Interviewer: The target is a reverse transcriptase zinc-binding domain-containing protein from Brassica: MGLSRPQRRGRNEVWCYFTSRLHLAPPIDFEEVLRWMVLPSRNSNVATIMKLLFQASLYYIWRERNSRVHTDVARSPSSLIGEIKSLMRLKLDLMSRAQRVLVGEMSLLATWFDNF

The starting design is a 64-residue minibinder: MSKREQRIARVRSLLERYPKDDSARILLQAILVVVETSEPGNPAIDEDTDYYIEAFERVAREQE

Structure prediction before any mutation:
């Protein structure tokens, strides 16, 4: 019985890891998640991070399914989570350096570290 | 045409190439909703979206 989040997204563990660490509760159904992406958080930095994670999570799942490698090596959820975290840190670091932040506001990278 | 409208058009063109039950459509739908729901000119979103669109266009060319 499939209790995972929308089956089109592949592994539920990766998605649940990121959404729970951001303290977000997305709907279970994929079409509802698409609608939820209009405003996943009232914090604009969290919303941006969630949208980046949505694309990254689906990209890695898509790559796994379309692998043509003859060896039957599948990456664990923890390995995929680690790869996505490394990618996000690099992207957000570069973006935060260009971001103009008012006094008392957090950068994208600072927001990331508050949650990860 | 704005860059945002161009991105939307590129993703929709890619969507036409894949059957409805193909896993590629799931990722393309995610890209589309992110572009459509984000404020124009957000560099984090724009750079990420461009990367994924270009990756998909490359794969689509190779499959022909």
């Amino acid at each position: 019985m499939g209790l995972s989040r929308p089956q089109r997204r592949g592994r539920n563990e990766v998605w649940c890891y990121f959404t729970s660490r951001l303290h977000l509760a997305p709907p279970i159904d994929f079409e509802e998640v698409l609608r939820w992406m209009v405003l996943p958080s009232r914090n604009s930095n969290v919303a941006t991070i969630m949208k980046l994670l949505f694309q990254a999570s689906l990209y890695y799942i898509w790559r796994e399914r379309n692998s043509r490698v003859h060896t039957d090596v599948a990456r664990s959820p923890s390995s995929l989570i680690g790869e996505i975290k490394s990618l996000m840190r690099l992207k957000l670091d570069l973006m935060s350096r260009a971001q103009r932040v008012l006094v008392g506001e957090m950068s994208l990278l600072a927001t990331w570290f508050d949650n990860f | 045409m704005s860059k945002r409208e161009q991105r939307i058009a590129r993703v929709r063109s890619l969507l036409e190439r894949y059957p409805k039950d193909d896993s590629a459509r799931i990722l393309l739908q995610a890209i589309l909703v992110v572009v459509e729901t984000s404020e124009p000119g957000n560099p984090a979103i724009d750079e990420d979206t461009d990367y994924y669109i270009e990756a998909f266009e490359r794969v689509a060319r190779e499959q022909e």

How does it sit?

Designer: Its second and third helices lie against a largely helical surface. Helix 2 covers the target's hydrophobic Phe30, Leu34, Met37, Phe54 and Leu58. Helix 3 runs past the target's polar Gln55 and Lys91 to Tyr59 and Trp62. These structures, and all the verdicts on binding, are computed rather than measured.

Interviewer: Take T49A. In helix 3, Thr49 only grazes the target's Gln55.

Designer: The mutant ranks far worse, and the model cannot place it with confidence. So light a contact hardly explains that, though the lost hydroxyl may matter.

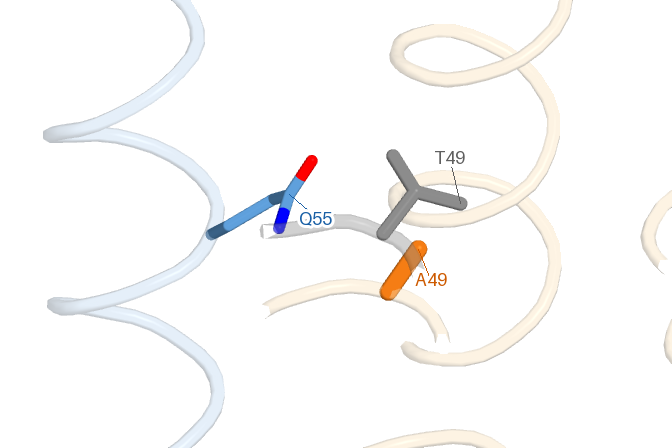
T49A beside the target's Gln55, with the old side chain gray, the new one orange and target residues blue. Each close-up shows one of several predicted models, with close polar atoms joined by dashes; the text counts only contacts that most of the models share.

Interviewer: What about A30L+Y51E+Y52N? Ala30 meets the target's Phe54, Tyr51 brushes its Tyr59, and Tyr52 rests on its Gln55 and Tyr59.

Designer: It scores far below the start. The binder shifts, with Leu30 reaching the target's Leu34 and Met37, and Asn52 its Leu58. Binder Leu27 loses the target's Tyr59 and Trp62. Added bulk at 30 or the missing ring at 52 could be responsible.

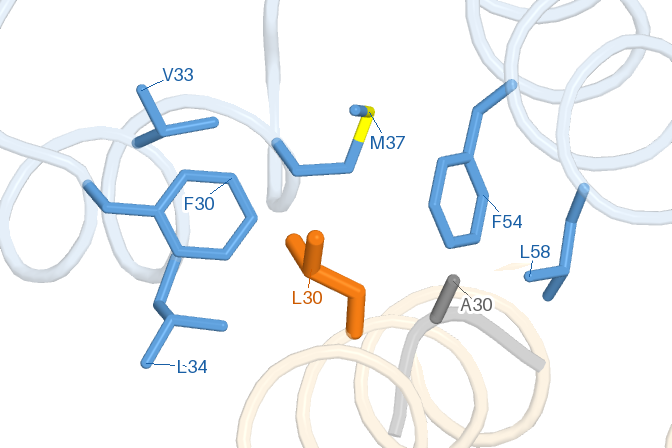
A30L among the target's Leu34, Met37 and Phe54.

Interviewer: And I26H? Ile26, in helix 2, lies against the target's Phe30 and Leu58.

Designer: This one is far more likely to bind, by the model, and becomes the running best. His26 keeps only Phe30, while binder Ser23 gains the target's Trp62 and Gln29 its Leu34. The histidine ring may suit its aromatic neighbor and let the helix settle differently, but the contacts don't fully explain the gain.

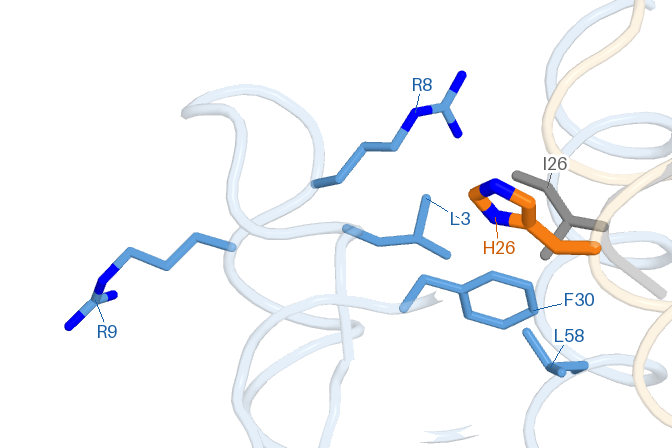
I26H with the target's Phe30 and Leu58.

Interviewer: On that background, L27Y+A30Q+I31H? Leu27 nestles among the target's Leu58, Tyr59 and Trp62, Ala30 meets its Phe54, and Ile31 skims its Gln55.

Designer: The mutant comes out far behind in the prediction. It takes a different pose, with Tyr27 on the target's Phe30, Phe54 and Leu58, and Gln30 hydrogen-bonded to its Gln55 backbone. Larger, more polar side chains probably fit the original hydrophobic seat poorly.

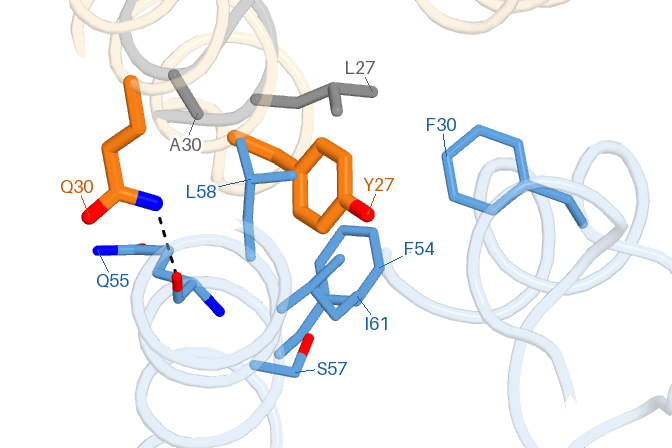
L27Y+A30Q near the target's Phe30, Phe54, Gln55 and Leu58, with the old binder laid onto the new pose.

Interviewer: How does I31K+I45T+D48E fare? Besides Ile31, it replaces Ile45, against the target's Thr48 and Lys51, and Asp48, which touches the target's Leu52, hydrogen-bonds to its Gln55 and forms a salt bridge with its Lys91.

Designer: Far worse than the running best, with no reliable placement. Threonine offers less hydrophobic surface and lysine adds a charge near the interface, but no edit can be singled out.

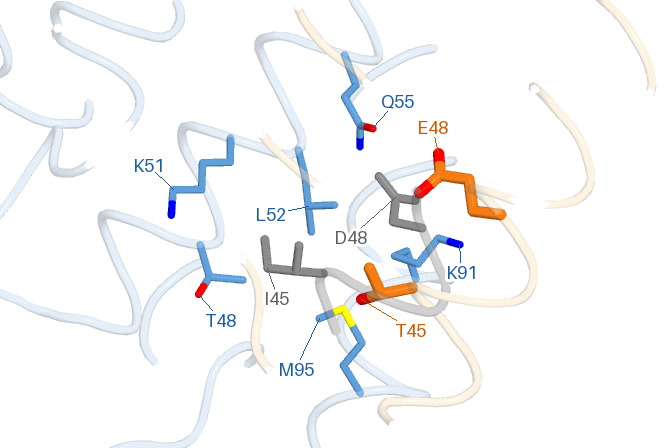
I45T+D48E near the target's Thr48, Lys51, Gln55 and Lys91.

Interviewer: Q63M? Gln63, at the end of helix 3, just reaches the target's Asn66.

Designer: It ranks about the same, so glutamine stays. Met63 lies more fully against Asn66, but this edge position seems to count for little.

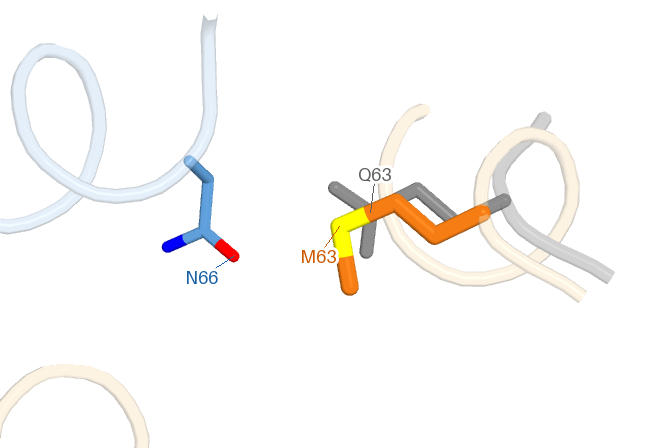
Q63M beside the target's Asn66.

Interviewer: Consider Q29H+S38W+Y52V. Gln29 touches the target's Phe30 and Leu34, and Ser38, in a loop, hydrogen-bonds to its Lys51. Tyr52 spans the target's Gln55, Ala56 and Tyr59 and hydrogen-bonds to its Lys91.

Designer: By the model, it is much less likely to bind, and no convincing complex emerges. Tryptophan might crowd the loop, and valine lacks tyrosine's reach, but the effects are entangled.

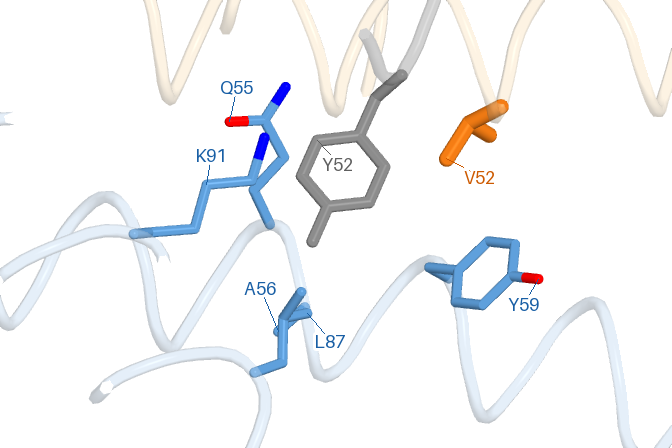
Y52V, one of this mutant's edits, with the target's Gln55, Ala56, Tyr59 and Lys91.

Interviewer: What does Y52V do alone, replacing that same tyrosine?

Designer: It scores far below the running best. Val52 scarcely reaches the target's Tyr59, the pose slips, and binder Ser38 and Ile45 let go of the target's Lys51. This edit suffices for a large loss, suggesting that tyrosine's broad ring and hydroxyl anchor helix 3.

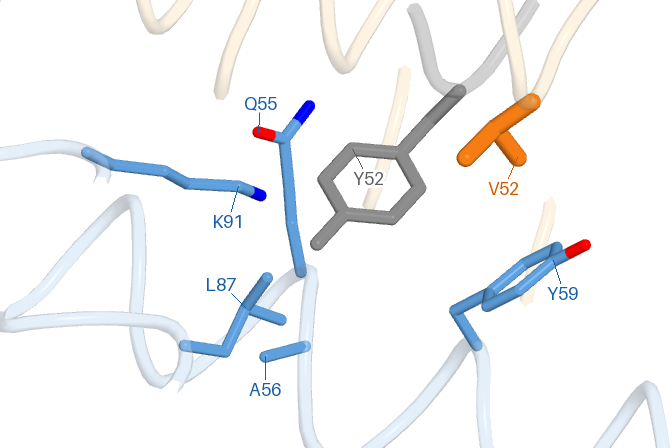
Y52V with the target's Gln55, Tyr59, Leu87 and Lys91.

Interviewer: Then V34M+T37Y+F56L? Val34 sits on the target's Lys51 and Gln55, Thr37 touches its Val38 and hydrogen-bonds to its Lys51, and Phe56 leans on its Trp62.

Designer: The prediction puts this mutant far behind. Met34 adds the target's Met37 and Leu56 keeps Trp62, but Tyr37 and binder Ser38 make no hydrogen bonds to Lys51. Crowding around that lysine is plausible, though the edits aren't separated.

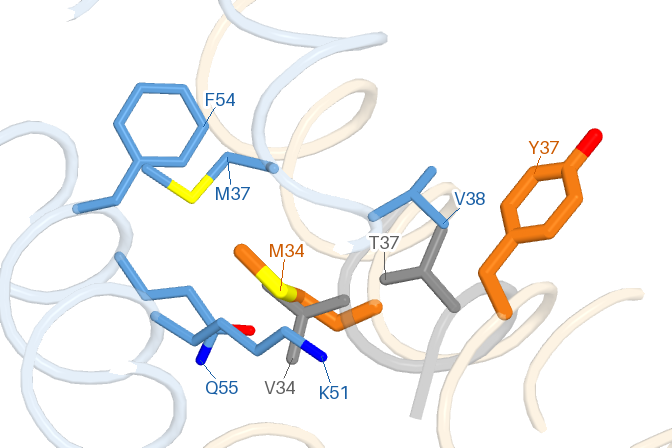
V34M+T37Y around the target's Met37, Val38 and Lys51.

Interviewer: What of D21A+S23Y+S38T? Asp21, in a loop, grazes the target's Arg65, Ser23 touches its Trp62, and Ser38 bonds to its Lys51.

Designer: It scores level with the running best and isn't kept. Tyr23 reaches both Trp62 and Arg65, while Ala21 has no lasting contact and Thr38 loses the hydrogen bond. Gains and losses may cancel, or all may be minor.

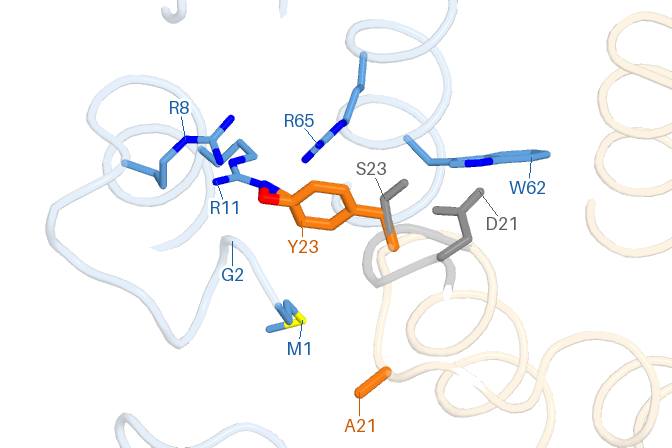
D21A+S23Y near the target's Trp62 and Arg65.

Interviewer: And L27M+I31T+S38D? Leu27 contacts the target's Leu58, Tyr59 and Trp62, Ile31 skims its Gln55, and Ser38 holds its Lys51.

Designer: The ranking hardly moves, and the running best stands. Met27 trades Trp62 for Gln55, Thr31 stays marginal, and Asp38 forms no steady contact despite its negative charge. Methionine probably preserves enough hydrophobic cover, and the bond from Ser38 looks dispensable.

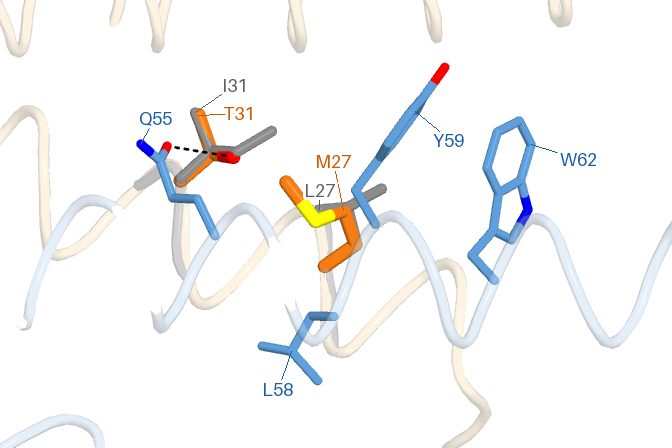
L27M+I31T with the target's Gln55, Leu58, Tyr59 and Trp62.

Interviewer: F56W changes the ring that leans on the target's Trp62. What happens?

Designer: It ranks far worse. Trp56 still meets Trp62, but binder Ser23 loses that residue and Asp48 drops its hydrogen bond to the target's Gln55. The larger ring may disturb how both helices sit.

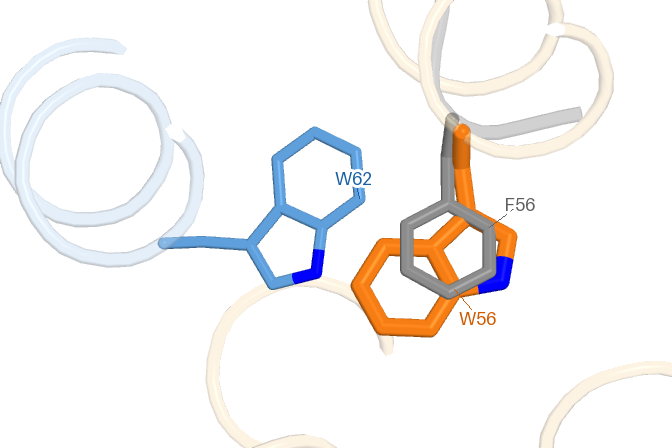
F56W against the target's Trp62.

Interviewer: And L27F, replacing the leucine among the target's Leu58, Tyr59 and Trp62?

Designer: That comes out about even, so leucine stays. Phe27 keeps the same partners, suggesting this pocket accepts varied hydrophobic shapes. Binder Ala30 gains the target's Leu58, while Asp48 and Tyr52 lose their hydrogen bonds, evidently at little net cost.

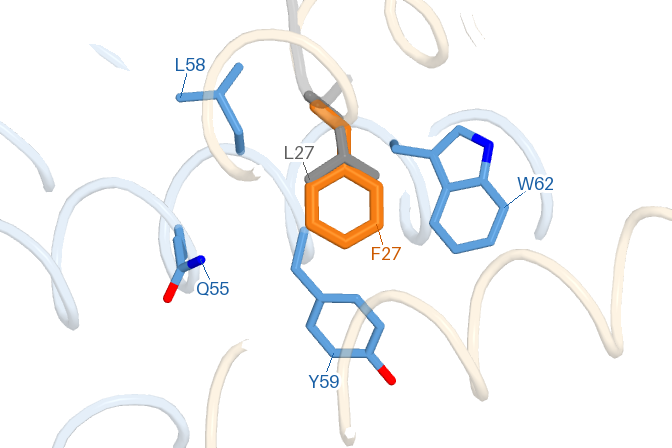
L27F among the target's Leu58, Tyr59 and Trp62.

Interviewer: How about P19G+T37S+T49S? Pro19, in a loop, has no lasting target contact. Thr37 touches the target's Val38 and bonds to its Lys51, and Thr49, in the running best, hydrogen-bonds to its Gln55.

Designer: The mutant scores above the running best and replaces it. Both serines keep the threonines' contacts, Gly19 stays clear of the target, and binder Gln63 gains a hydrogen bond to the target's Asn66. Keeping the hydroxyls with less bulk may ease the fit, or glycine may relax the loop, so the credit belongs to the set.

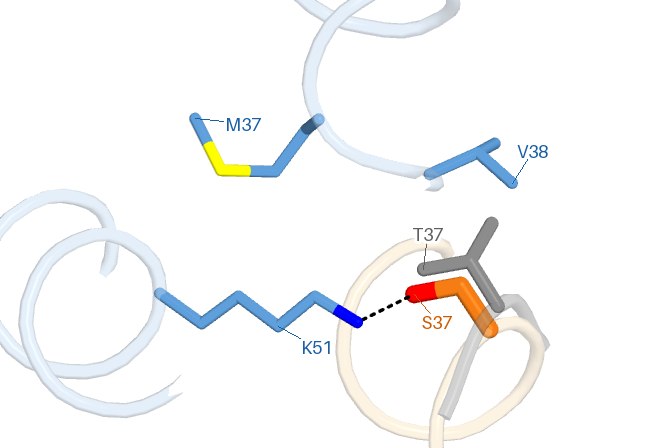
T37S beside the target's Met37, Val38 and Lys51.

Interviewer: From there, D48T? Asp48 touches the target's Leu52, bonds to its Gln55 and pairs with its Lys91.

Designer: It is about as likely to bind, by the model, and aspartate stays. Thr48 retains only Leu52. The salt bridge apparently adds little, perhaps because water competes for both charges.

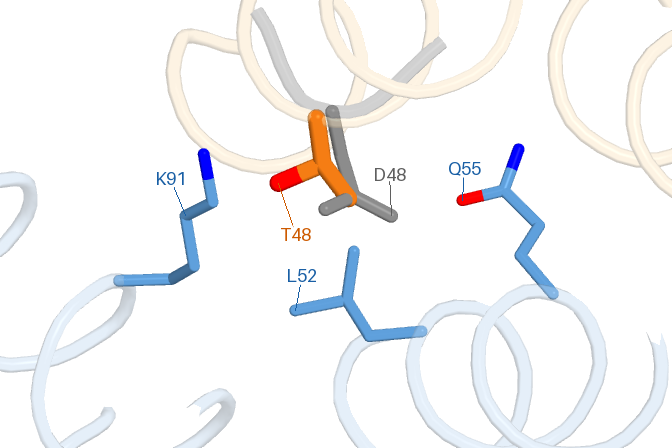
D48T with the target's Leu52, Gln55 and Lys91.

Interviewer: And V59G? Val59, in helix 3, rests against the target's Trp62 and Arg63.

Designer: It ranks much the same and isn't adopted. Gly59 only brushes Trp62, and binder Gln63 loses its bond to the target's Asn66. This end of the helix seems to carry little weight.

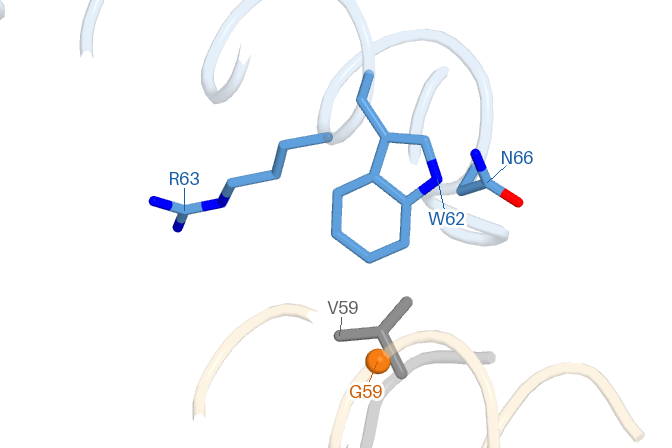
V59G near the target's Trp62, Arg63 and Asn66.

Interviewer: Which design is best overall?

Designer: The one carrying P19G+I26H+T37S+T49S, which ranks far better than the start and has a confidently predicted interface: MSKREQRIARVRSLLERYGKDDSARHLLQAILVVVESSEPGNPAIDEDSDYYIEAFERVAREQE

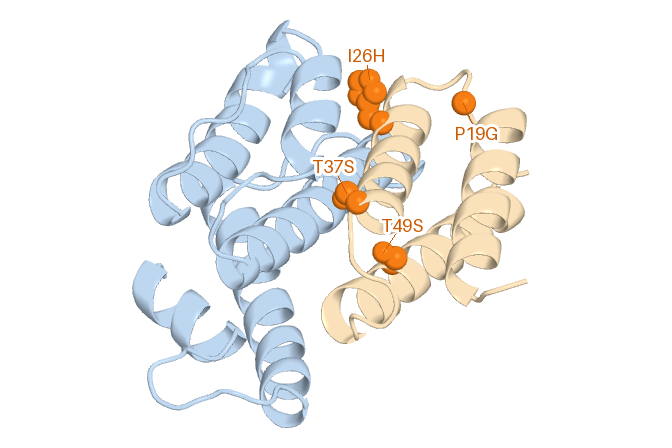
The final complex, with the target pale blue, the binder pale orange and the side chains that differ from the start as orange spheres.

Interviewer: So what does this target want from a binder?

Designer: The predictions favor tyrosine at binder position 52, across the target's Gln55, Ala56 and Tyr59, and phenylalanine at 56, against its Trp62. Valine at 52 or tryptophan at 56 is enough for a large predicted loss. On helix 2, they favor histidine at 26 beside the target's Phe30, and a hydrophobic residue at 27, whether leucine, phenylalanine or methionine.

Small hydroxyl side chains suit 37 and 49, facing the target's Lys51 and Gln55, and alanine at 49 is one to avoid. Bulk at 30, 34 or 37 also looks risky, though that evidence comes only from combined edits. Positions 59 and 63 appear forgiving, and neither the hydrogen bond from 38 nor the salt bridge from 48 seems essential to predicted binding.